Antibody variants against an Asgard Roadblock/LAMTOR2 domain protein

The target is a Roadblock/LAMTOR2 domain-containing protein from the Asgard archaea, possibly one domain of a longer chain. The site lies on the helices at the two ends of its sequence, where charged side chains border a hydrophobic patch. The binder is an antibody Fv, numbered sequentially along each chain. All structures and changes in binding here are computed, not measured.

Target: MNNESINVTAEKLLQELMEKAGASDIVLTTEEGLPCCSVHEHKGSINVEGTAAMLIDTIRSISSLLALQSIDSQDNFRHMNIRTEQGSLLICRSDHFTMALKFKGQKARRAGLATQSAKRYLDEIEELFRIFF

Starting design: VH: EVQLVQSGRGLVRPGGSLRLSCAASGFSFSVYPMSWVRQGPGMGLEWVSTIDDDGDETYYVDSVKGRFTISRDNSKDTLFLHMTSLRAEDTAVYYCAKLLVGPQGEALATSWGQGTLVTVSS VL: DIVMTQSPSTLSASVGDRVTITCRASQSIGNTLAWYQQKPGKAPKLLMYKASSLYTGVPSRFSGSGSGTEFTLTISSLQTDDFATYYCQKSNIDTTTFGPGTKVEIK

The two are predicted to dock like this:
Amino acid sequence: MNNESINVTAEKLLQELMEKAGASDIVLTTEEGLPCCSVHEHKGSINVEGTAAMLIDTIRSISSLLALQSIDSQDNFRHMNIRTEQGSLLICRSDHFTMALKFKGQKARRAGLATQSAKRYLDEIEELFRIFF
Amino acid sequence: EVQLVQSGRGLVRPGGSLRLSCAASGFSFSVYPMSWVRQGPGMGLEWVSTIDDDGDETYYVDSVKGRFTISRDNSKDTLFLHMTSLRAEDTAVYYCAKLLVGPQGEALATSWGQGTLVTVSS
Amino acid sequence: DIVMTQSPSTLSASVGDRVTITCRASQSIGNTLAWYQQKPGKAPKLLMYKASSLYTGVPSRFSGSGSGTEFTLTISSLQTDDFATYYCQKSNIDTTTFGPGTKVEIK
Repeated sequence: MNNESINVTAEKLLQELMEKAGASDIVLTTEEGLPCCSVHEHKGSINVEGTAAMLIDTIRSISSLLALQSIDSQDNFRHMNIRTEQGSLLICRSDHFTMALKFKGQKARRAGLATQSAKRYLDEIEELFRIFF
Repeated sequence: EVQLVQSGRGLVRPGGSLRLSCAASGFSFSVYPMSWVRQGPGMGLEWVSTIDDDGDETYYVDSVKGRFTISRDNSKDTLFLHMTSLRAEDTAVYYCAKLLVGPQGEALATSWGQGTLVTVSS
Repeated sequence: DIVMTQSPSTLSASVGDRVTITCRASQSIGNTLAWYQQKPGKAPKLLMYKASSLYTGVPSRFSGSGSGTEFTLTISSLQTDDFATYYCQKSNIDTTTFGPGTKVEIK
């Protein structure tokens, strides 16, 4: 089986989302923490493999926090917008994927507005995966 | 929600021309190949034409080659079929369809427009 | 070019019947076969892909089988919503061929 055309389609979807939403970087990872693909304004600006691995740790930590609040430990976040001093990180989840979108400068103030678009692009990626993998 | 909204019916004499349009919404139009499929009165489905995502590659059934031109405007999320030298046998309902294409080139029409009736009659 | 045929061309059945539709390809297409359902006056809709995989939202009473040159679509217990015409399709981006269709009618 040749995955090359599916990866190219996923990268094209991420590139379109990056431009539309004003993100500087997008990383798409599996639920196991392996990066599927990524797009960037500047090559090498972030650690893609490290981001993917830490997203799994984040999911696990949120599950633990929810359990401490007497919320079902099988529940977890659908999206998170993390505002930092230098930017924002928007994290959106689907059934099989987690997407992290990085925003810098003035665009960080509007990162939350990208949530619905990111979820739509995740739905398109999920359909590709379900049908062909 | 994925929507493909097609232009209204066309009536044209033999030898005439007509341009069909298909306006897309609810998905990343520029990422997916698109097709036209037609169905004559009481007939089955017949593939007509396919265009790739950026419009660089086009494909046609032999009966329409040289007469029909498929095109797209990705800035307006719109697919077109320009038909010329129309014949009575081109009378059909024309559907546009969004294709999902796999790694081995398998193509699935996952969403369809409502259809446009084209009648070629004297 | 690959020729697709379907049998029967028309099938009369009652609600609750088990219905089987056959599609044949003139040469092997592996499992690259899709099924579409079309009701009168409506656009077709994707029913199955890869010969045996159900598309999203399709009821489990539909099933498909086959590979190579012979494929079947089965409706295990026909419902009123299932009276329609069914098309098989050998699907590839550069060439696409539909079968001639099988009309499933109320008996």

Each variant is built on and compared with the template, the best design so far. Binder residues are labeled heavy or light, and the residues they contact are the target's.

The first variant changes heavy Leu100 to Met, heavy Pro103 to Met and light Ser53 to Asn. In CDR-H3, Leu100 packs against Glu127, Leu128, Ile131 and Phe132, and Pro103 against Asn2, Ile6 and Phe132. Ser53 has no regular contact. The model expects binding to fall sharply, and finds no reliable pose. Two flexible methionines may fit the patch less snugly.

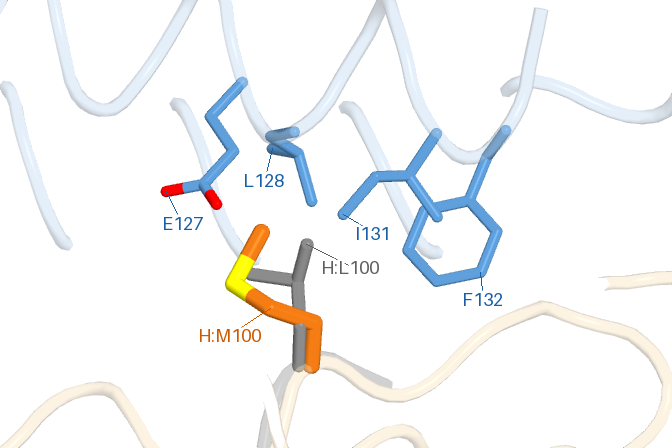
Heavy Leu100 to Met by target Glu127, Leu128, Ile131 and Phe132, with the old side chain gray, the new one orange and the target blue. In every panel, a dashed line is a polar contact in that particular model; the text follows the consensus of the predictions, so the two can differ.

Next come heavy Val101 to Met and light Lys50 to Phe. Val101 grazes Phe132, while Lys50 hydrogen-bonds to the Ile131 backbone. Predicted binding worsens greatly, and the placement becomes uncertain. Phenylalanine cannot donate that bond, which may contribute.

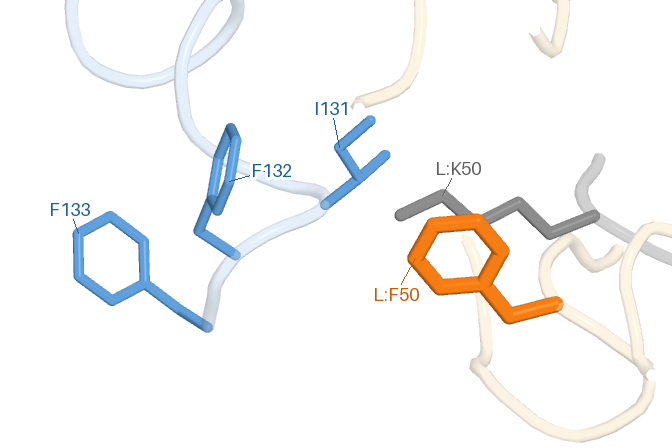
Light Lys50 to Phe near target Ile131, Phe132 and Phe133.

Another variant takes heavy Ser28 to Lys and heavy Gln104 to Ile. Ser28, in CDR-H1, hydrogen-bonds to Glu16 and Glu124, also reaching the latter through its backbone. Gln104 just brushes Met1. As modeled, this antibody plausibly binds far worse, with no convincing pose. Lysine complements the glutamates in charge but may be too long to bridge them as serine does.

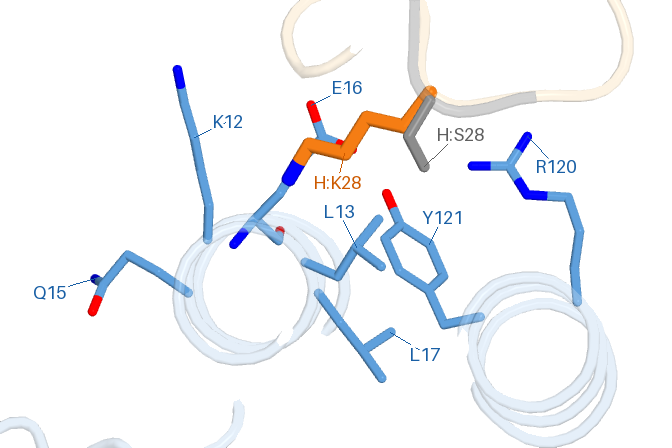
Heavy Ser28 to Lys overlaid on the template's pose, near target Leu13, Glu16 and Arg120.

Now heavy Gly26 goes to Trp, heavy Leu100 to Ser and heavy Leu108 to Phe. Gly26 skims Arg120, Leu100 sits on the hydrophobic patch and Leu108 rests on Ile131. Binding is expected to drop steeply, and no dependable complex emerges. Serine probably leaves the patch poorly covered, though either new aromatic could also interfere.

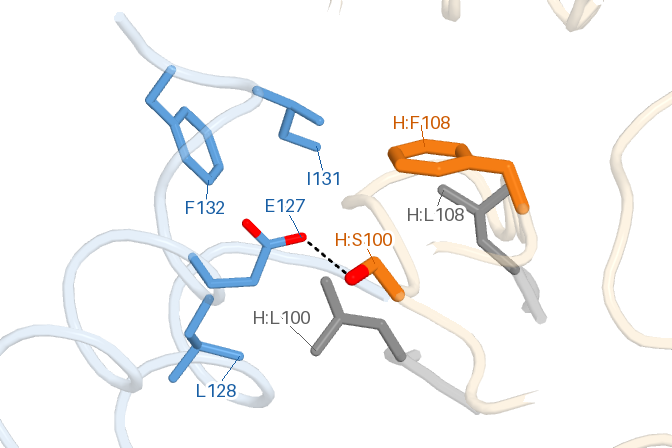
Heavy Leu100 to Ser and Leu108 to Phe beside target Glu127, Leu128, Ile131 and Phe132.

The next pair is heavy Tyr32 to Leu and light Tyr49 to Lys. Tyr32 hydrogen-bonds to Glu124, and Tyr49, a framework residue, lies against Ile131. Computed binding is much worse, without a settled pose. A positive charge beside Ile131 and near Arg130 is a plausible cause.

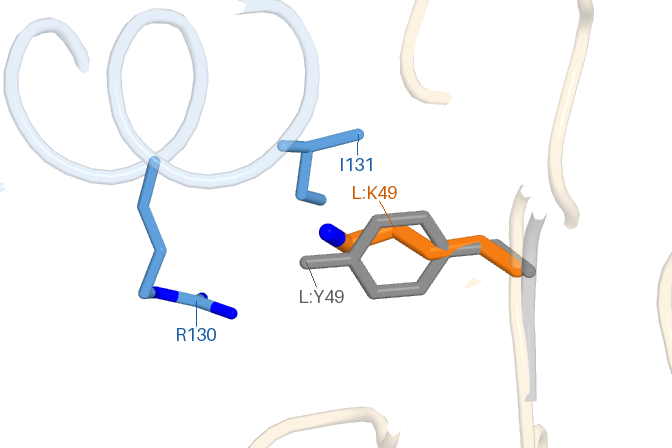
Light Tyr49 to Lys overlaid on the template's pose, near target Arg130 and Ile131.

Then come heavy Gly26 to Glu, heavy Pro103 to Asn and light Tyr49 to Val, at positions touching Arg120 (faintly), the Asn2, Ile6 and Phe132 cluster, and Ile131, respectively. Predicted binding improves, and this becomes the template. Asn103 hydrogen-bonds to the backbone of Asn3, Ser5 and Ile6 and packs on Asn3 and Ile6. Val49 keeps the Ile131 contact, and Glu26 still only skims Arg120. Heavy Leu108 gains Phe132, heavy Leu100 loses Leu128, and light Lys50 moves its bond to the Phe132 backbone. An amide suits the exposed backbone at the start of a helix, so Asn103 is a likely contributor, although it is not tested alone.

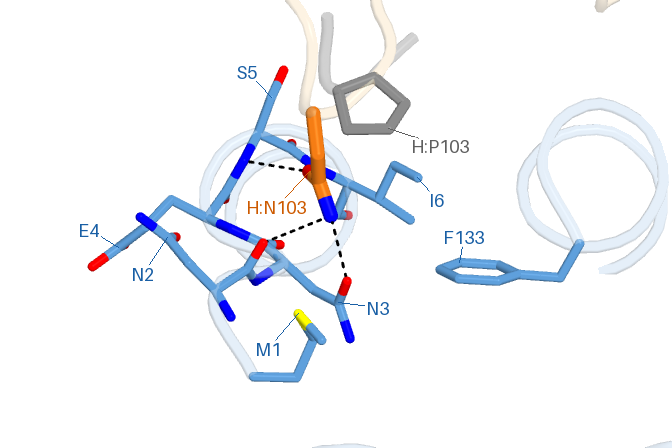
Heavy Pro103 to Asn near target Asn2, Asn3, Glu4, Ser5 and Ile6.

On this template, heavy Asp53 goes to Ala, heavy Gly102 to Pro and light Val49 back to Tyr. Asp53 forms a salt bridge with Lys12, Gly102 lightly touches Ser5, Ile6 and Phe132, and Val49 contacts Ile131. The model expects a large fall in binding and cannot place the antibody with confidence. Alanine cannot make the salt bridge, and proline may distort CDR-H3.

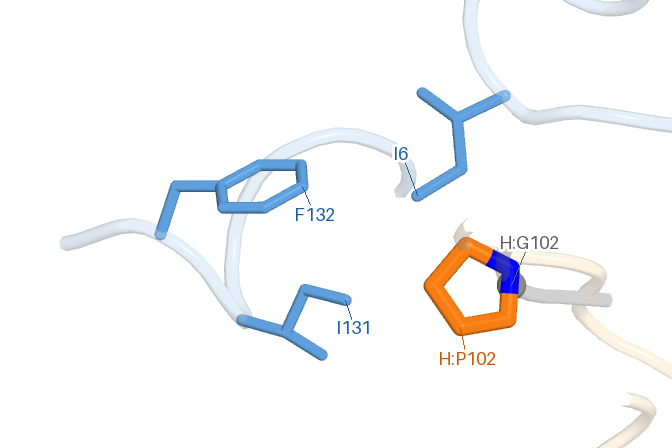
Heavy Gly102 to Pro beside target Ile6, Ile131 and Phe132.

Heavy Asp52 to Asn and heavy Glu57 to Lys alter CDR-H2 residues that have no consistent target contact. Predicted binding improves, and both are carried forward. Neither new residue makes a steady contact, so contacts do not explain the gain. Making the antibody less negative may suit this glutamate-rich site.

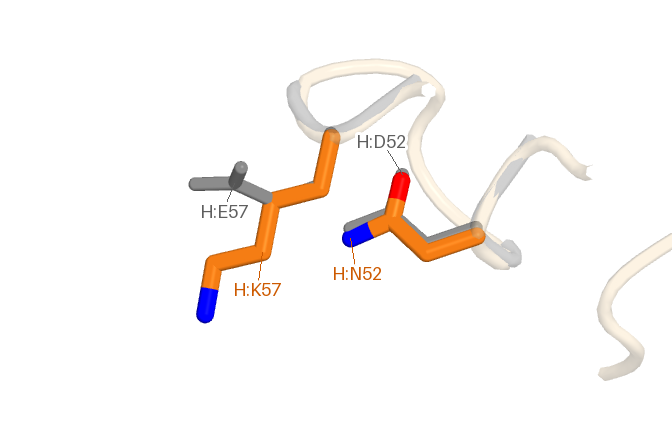
Heavy Asp52 to Asn and Glu57 to Lys, with no target residue close enough to draw.

Heavy Tyr32 to Leu returns, now with light Thr32 to Glu. Tyr32 hydrogen-bonds to and packs against Glu124, while Thr32 makes no lasting contact. The modeled antibody plausibly binds better and becomes the template. Leu32 only grazes Thr9, Glu32 stays out of contact, and heavy Leu100 regains Leu128, perhaps because it has more room. The tyrosine's bond appears dispensable, which casts suspicion on light Lys49 in the earlier pairing, although the template also differed.

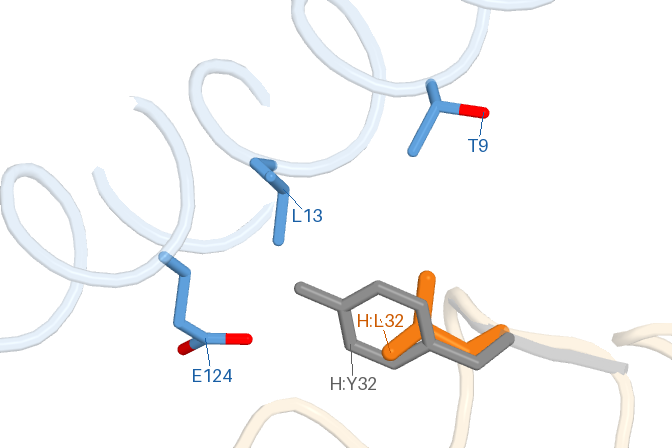
Heavy Tyr32 to Leu near target Thr9, Leu13 and Glu124.

The following variant changes light Tyr55 to Ile, light Thr56 to Gln and light Thr96 to Ser. In CDR-L2, Tyr55 hydrogen-bonds to Glu127 and packs on Ile131, and Thr56 by now barely reaches Arg130. Thr96 has no regular contact. Binding is expected to rise, and all three are kept. Ile55 retains only the Ile131 packing, Gln56 lies against Arg130, and Ser96 makes no steady contact. Heavy Thr110 takes over from heavy Leu108 on Ile131. Better packing here may outweigh the lost hydrogen bond.

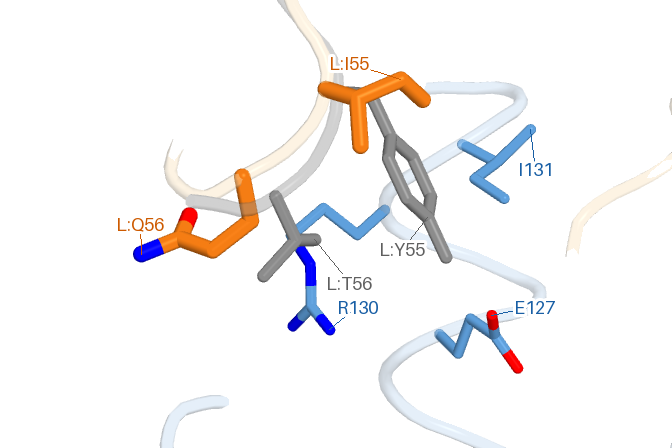
Light Tyr55 to Ile and Thr56 to Gln beside target Glu127, Arg130 and Ile131.

Next are heavy Leu100 to Val and heavy Thr110 to Asp. Leu100 covers Glu127, Leu128 and Phe132, and Thr110 touches Ile131. Computed binding worsens markedly. Val100 packs on Ile6, Leu128 and Ile131, while Asp110 sits close to the like charge of Glu127. The salt bridge from heavy Lys98 to Glu127 disappears, as does the bond from heavy Ser28 to Glu16. Repulsion is a likely cause, and new packing on Thr9 and Glu4 does not appear to compensate.

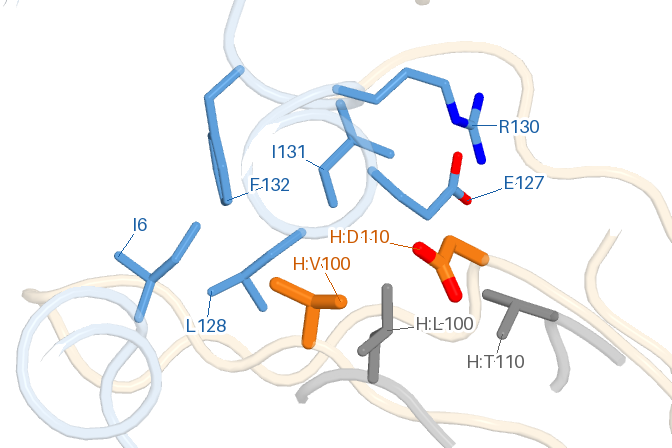
Heavy Leu100 to Val and Thr110 to Asp near target Ile6, Glu127, Leu128 and Ile131.

Heavy Gly102 to Pro is now paired with heavy Asn103 to Gln. Gly102 brushes Asn2, Ser5, Ile6 and Phe132, while Asn103 bonds to the backbone of Asn3, Ser5 and Ile6. The prediction is far weaker binding, with no trustworthy pose. Glutamine may overshoot those bonds, and both variants containing Pro102 fare badly, suggesting the turn needs glycine's freedom.

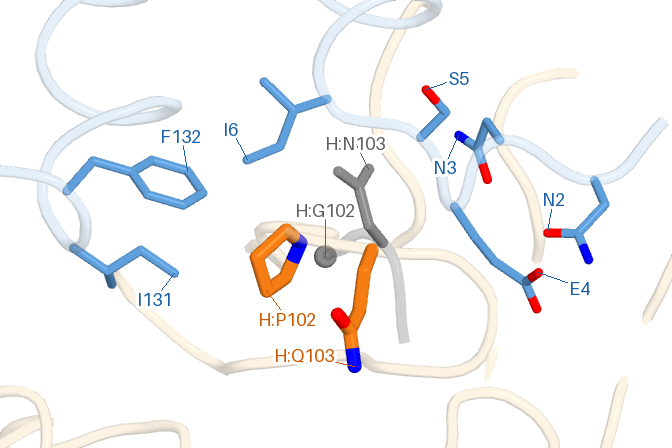
Heavy Gly102 to Pro and Asn103 to Gln near target Asn3, Ser5, Ile6 and Phe132.

Heavy Phe27 to Leu and heavy Gly105 to Ala change residues with only glancing contacts, the former with Arg120 and Glu124, the latter with Asn2. The modeled antibody plausibly binds much worse, and its position is unresolved. Such light contacts explain little, but either residue may support its loop's shape.

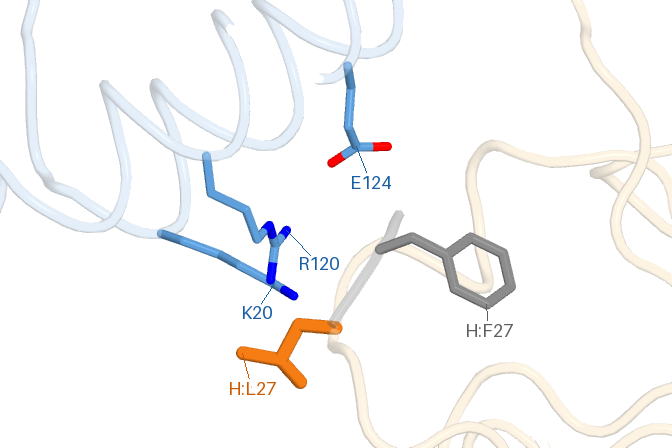
Heavy Phe27 to Leu overlaid on the template's pose, near target Lys20, Arg120 and Glu124.

Another variant takes heavy Leu100 to Phe and heavy Glu106 to Phe. Both old residues pack on Phe132, and Leu100 also on Glu127 and Leu128. The model expects binding to fall a long way and offers no firm pose. Two added rings may overcrowd the patch.

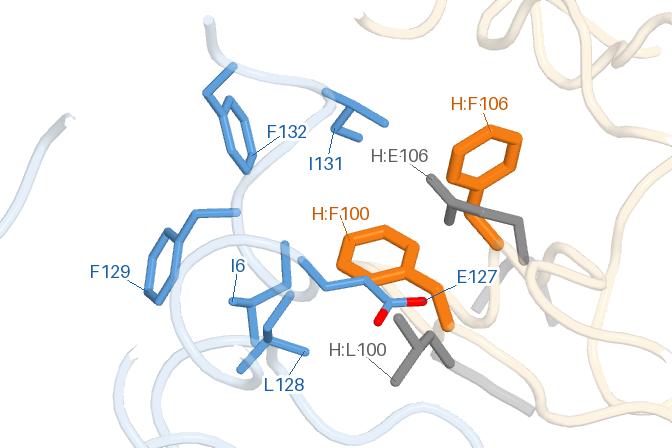
Heavy Leu100 to Phe and Glu106 to Phe by target Ile6, Leu128, Ile131 and Phe132.

Heavy Ser28 to Lys appears again, with heavy Gln104 to Met. Ser28 bridges Glu16 and Glu124, and Gln104 skims Asn2. Predicted binding worsens greatly. Lys28 forms a salt bridge with Glu16, packs on Leu13 and keeps the backbone bond to Glu124, while Met104 has no steady contact. The pose shifts, bringing heavy Asp53 near the like charge of Glu4 and costing heavy Val31 its Lys12 contact and heavy Leu100 its Glu127 contact. Lysine's length may displace the antibody, though both Lys28 variants also replace Gln104.

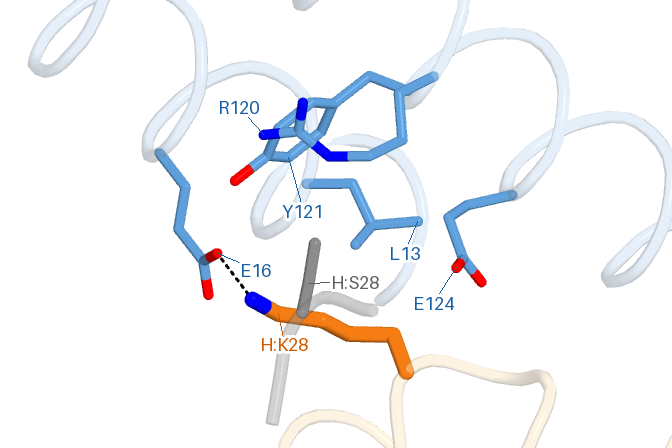
Heavy Ser28 to Lys near target Leu13, Glu16, Arg120 and Glu124.

The best design is therefore the template that acquired light Ile55, Gln56 and Ser96. It also carries heavy Glu26, Leu32, Asn52, Lys57 and Asn103, and light Glu32 and Val49. It is predicted to bind far better than the start, with a confidently modeled interface.

Final design: VH: EVQLVQSGRGLVRPGGSLRLSCAASEFSFSVLPMSWVRQGPGMGLEWVSTINDDGDKTYYVDSVKGRFTISRDNSKDTLFLHMTSLRAEDTAVYYCAKLLVGNQGEALATSWGQGTLVTVSS VL: DIVMTQSPSTLSASVGDRVTITCRASQSIGNELAWYQQKPGKAPKLLMVKASSLIQGVPSRFSGSGSGTEFTLTISSLQTDDFATYYCQKSNIDTSTFGPGTKVEIK

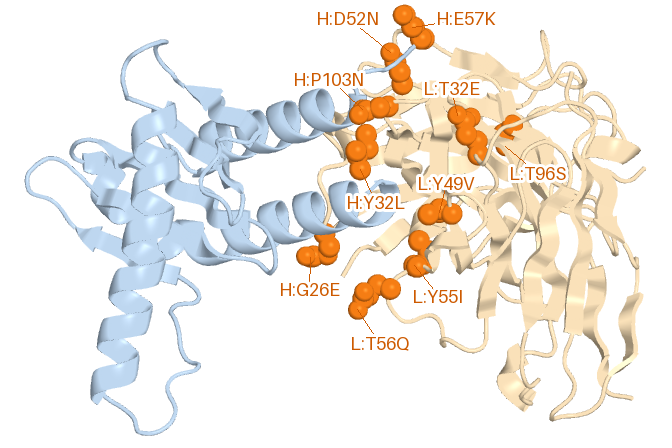
The final complex, with the target pale blue, the antibody pale orange and side chains that differ from the start as orange spheres.

Since replacements always come in groups, the lessons for single positions are inferences. On the target's Leu128, Ile131 and Phe132 patch, the predictions favor moderately sized packing groups: leucine at heavy 100, supported by heavy Glu106, Leu108 and Thr110 and light Ile55. Every variant replacing Leu100 scores as a much weaker predicted binder. The exposed target backbone favors hydrogen-bonding partners, with heavy Asn103 at Asn3, Ser5 and Ile6, and light Lys50 at Phe132.

Around the rim, the predictions favor short hydroxyl side chains at heavy 28 and 30 for Glu16 and Glu124, heavy Val31 against Leu13, an acid at heavy 53 for Lys12, a base at heavy 98 for Glu127, and light Gln56 along Arg130. They argue against an acid beside Glu127, lysine at heavy 28 or light 49, extra aromatic bulk on the patch, and disturbing heavy Phe27 or the CDR-H3 glycines at 102 and 105.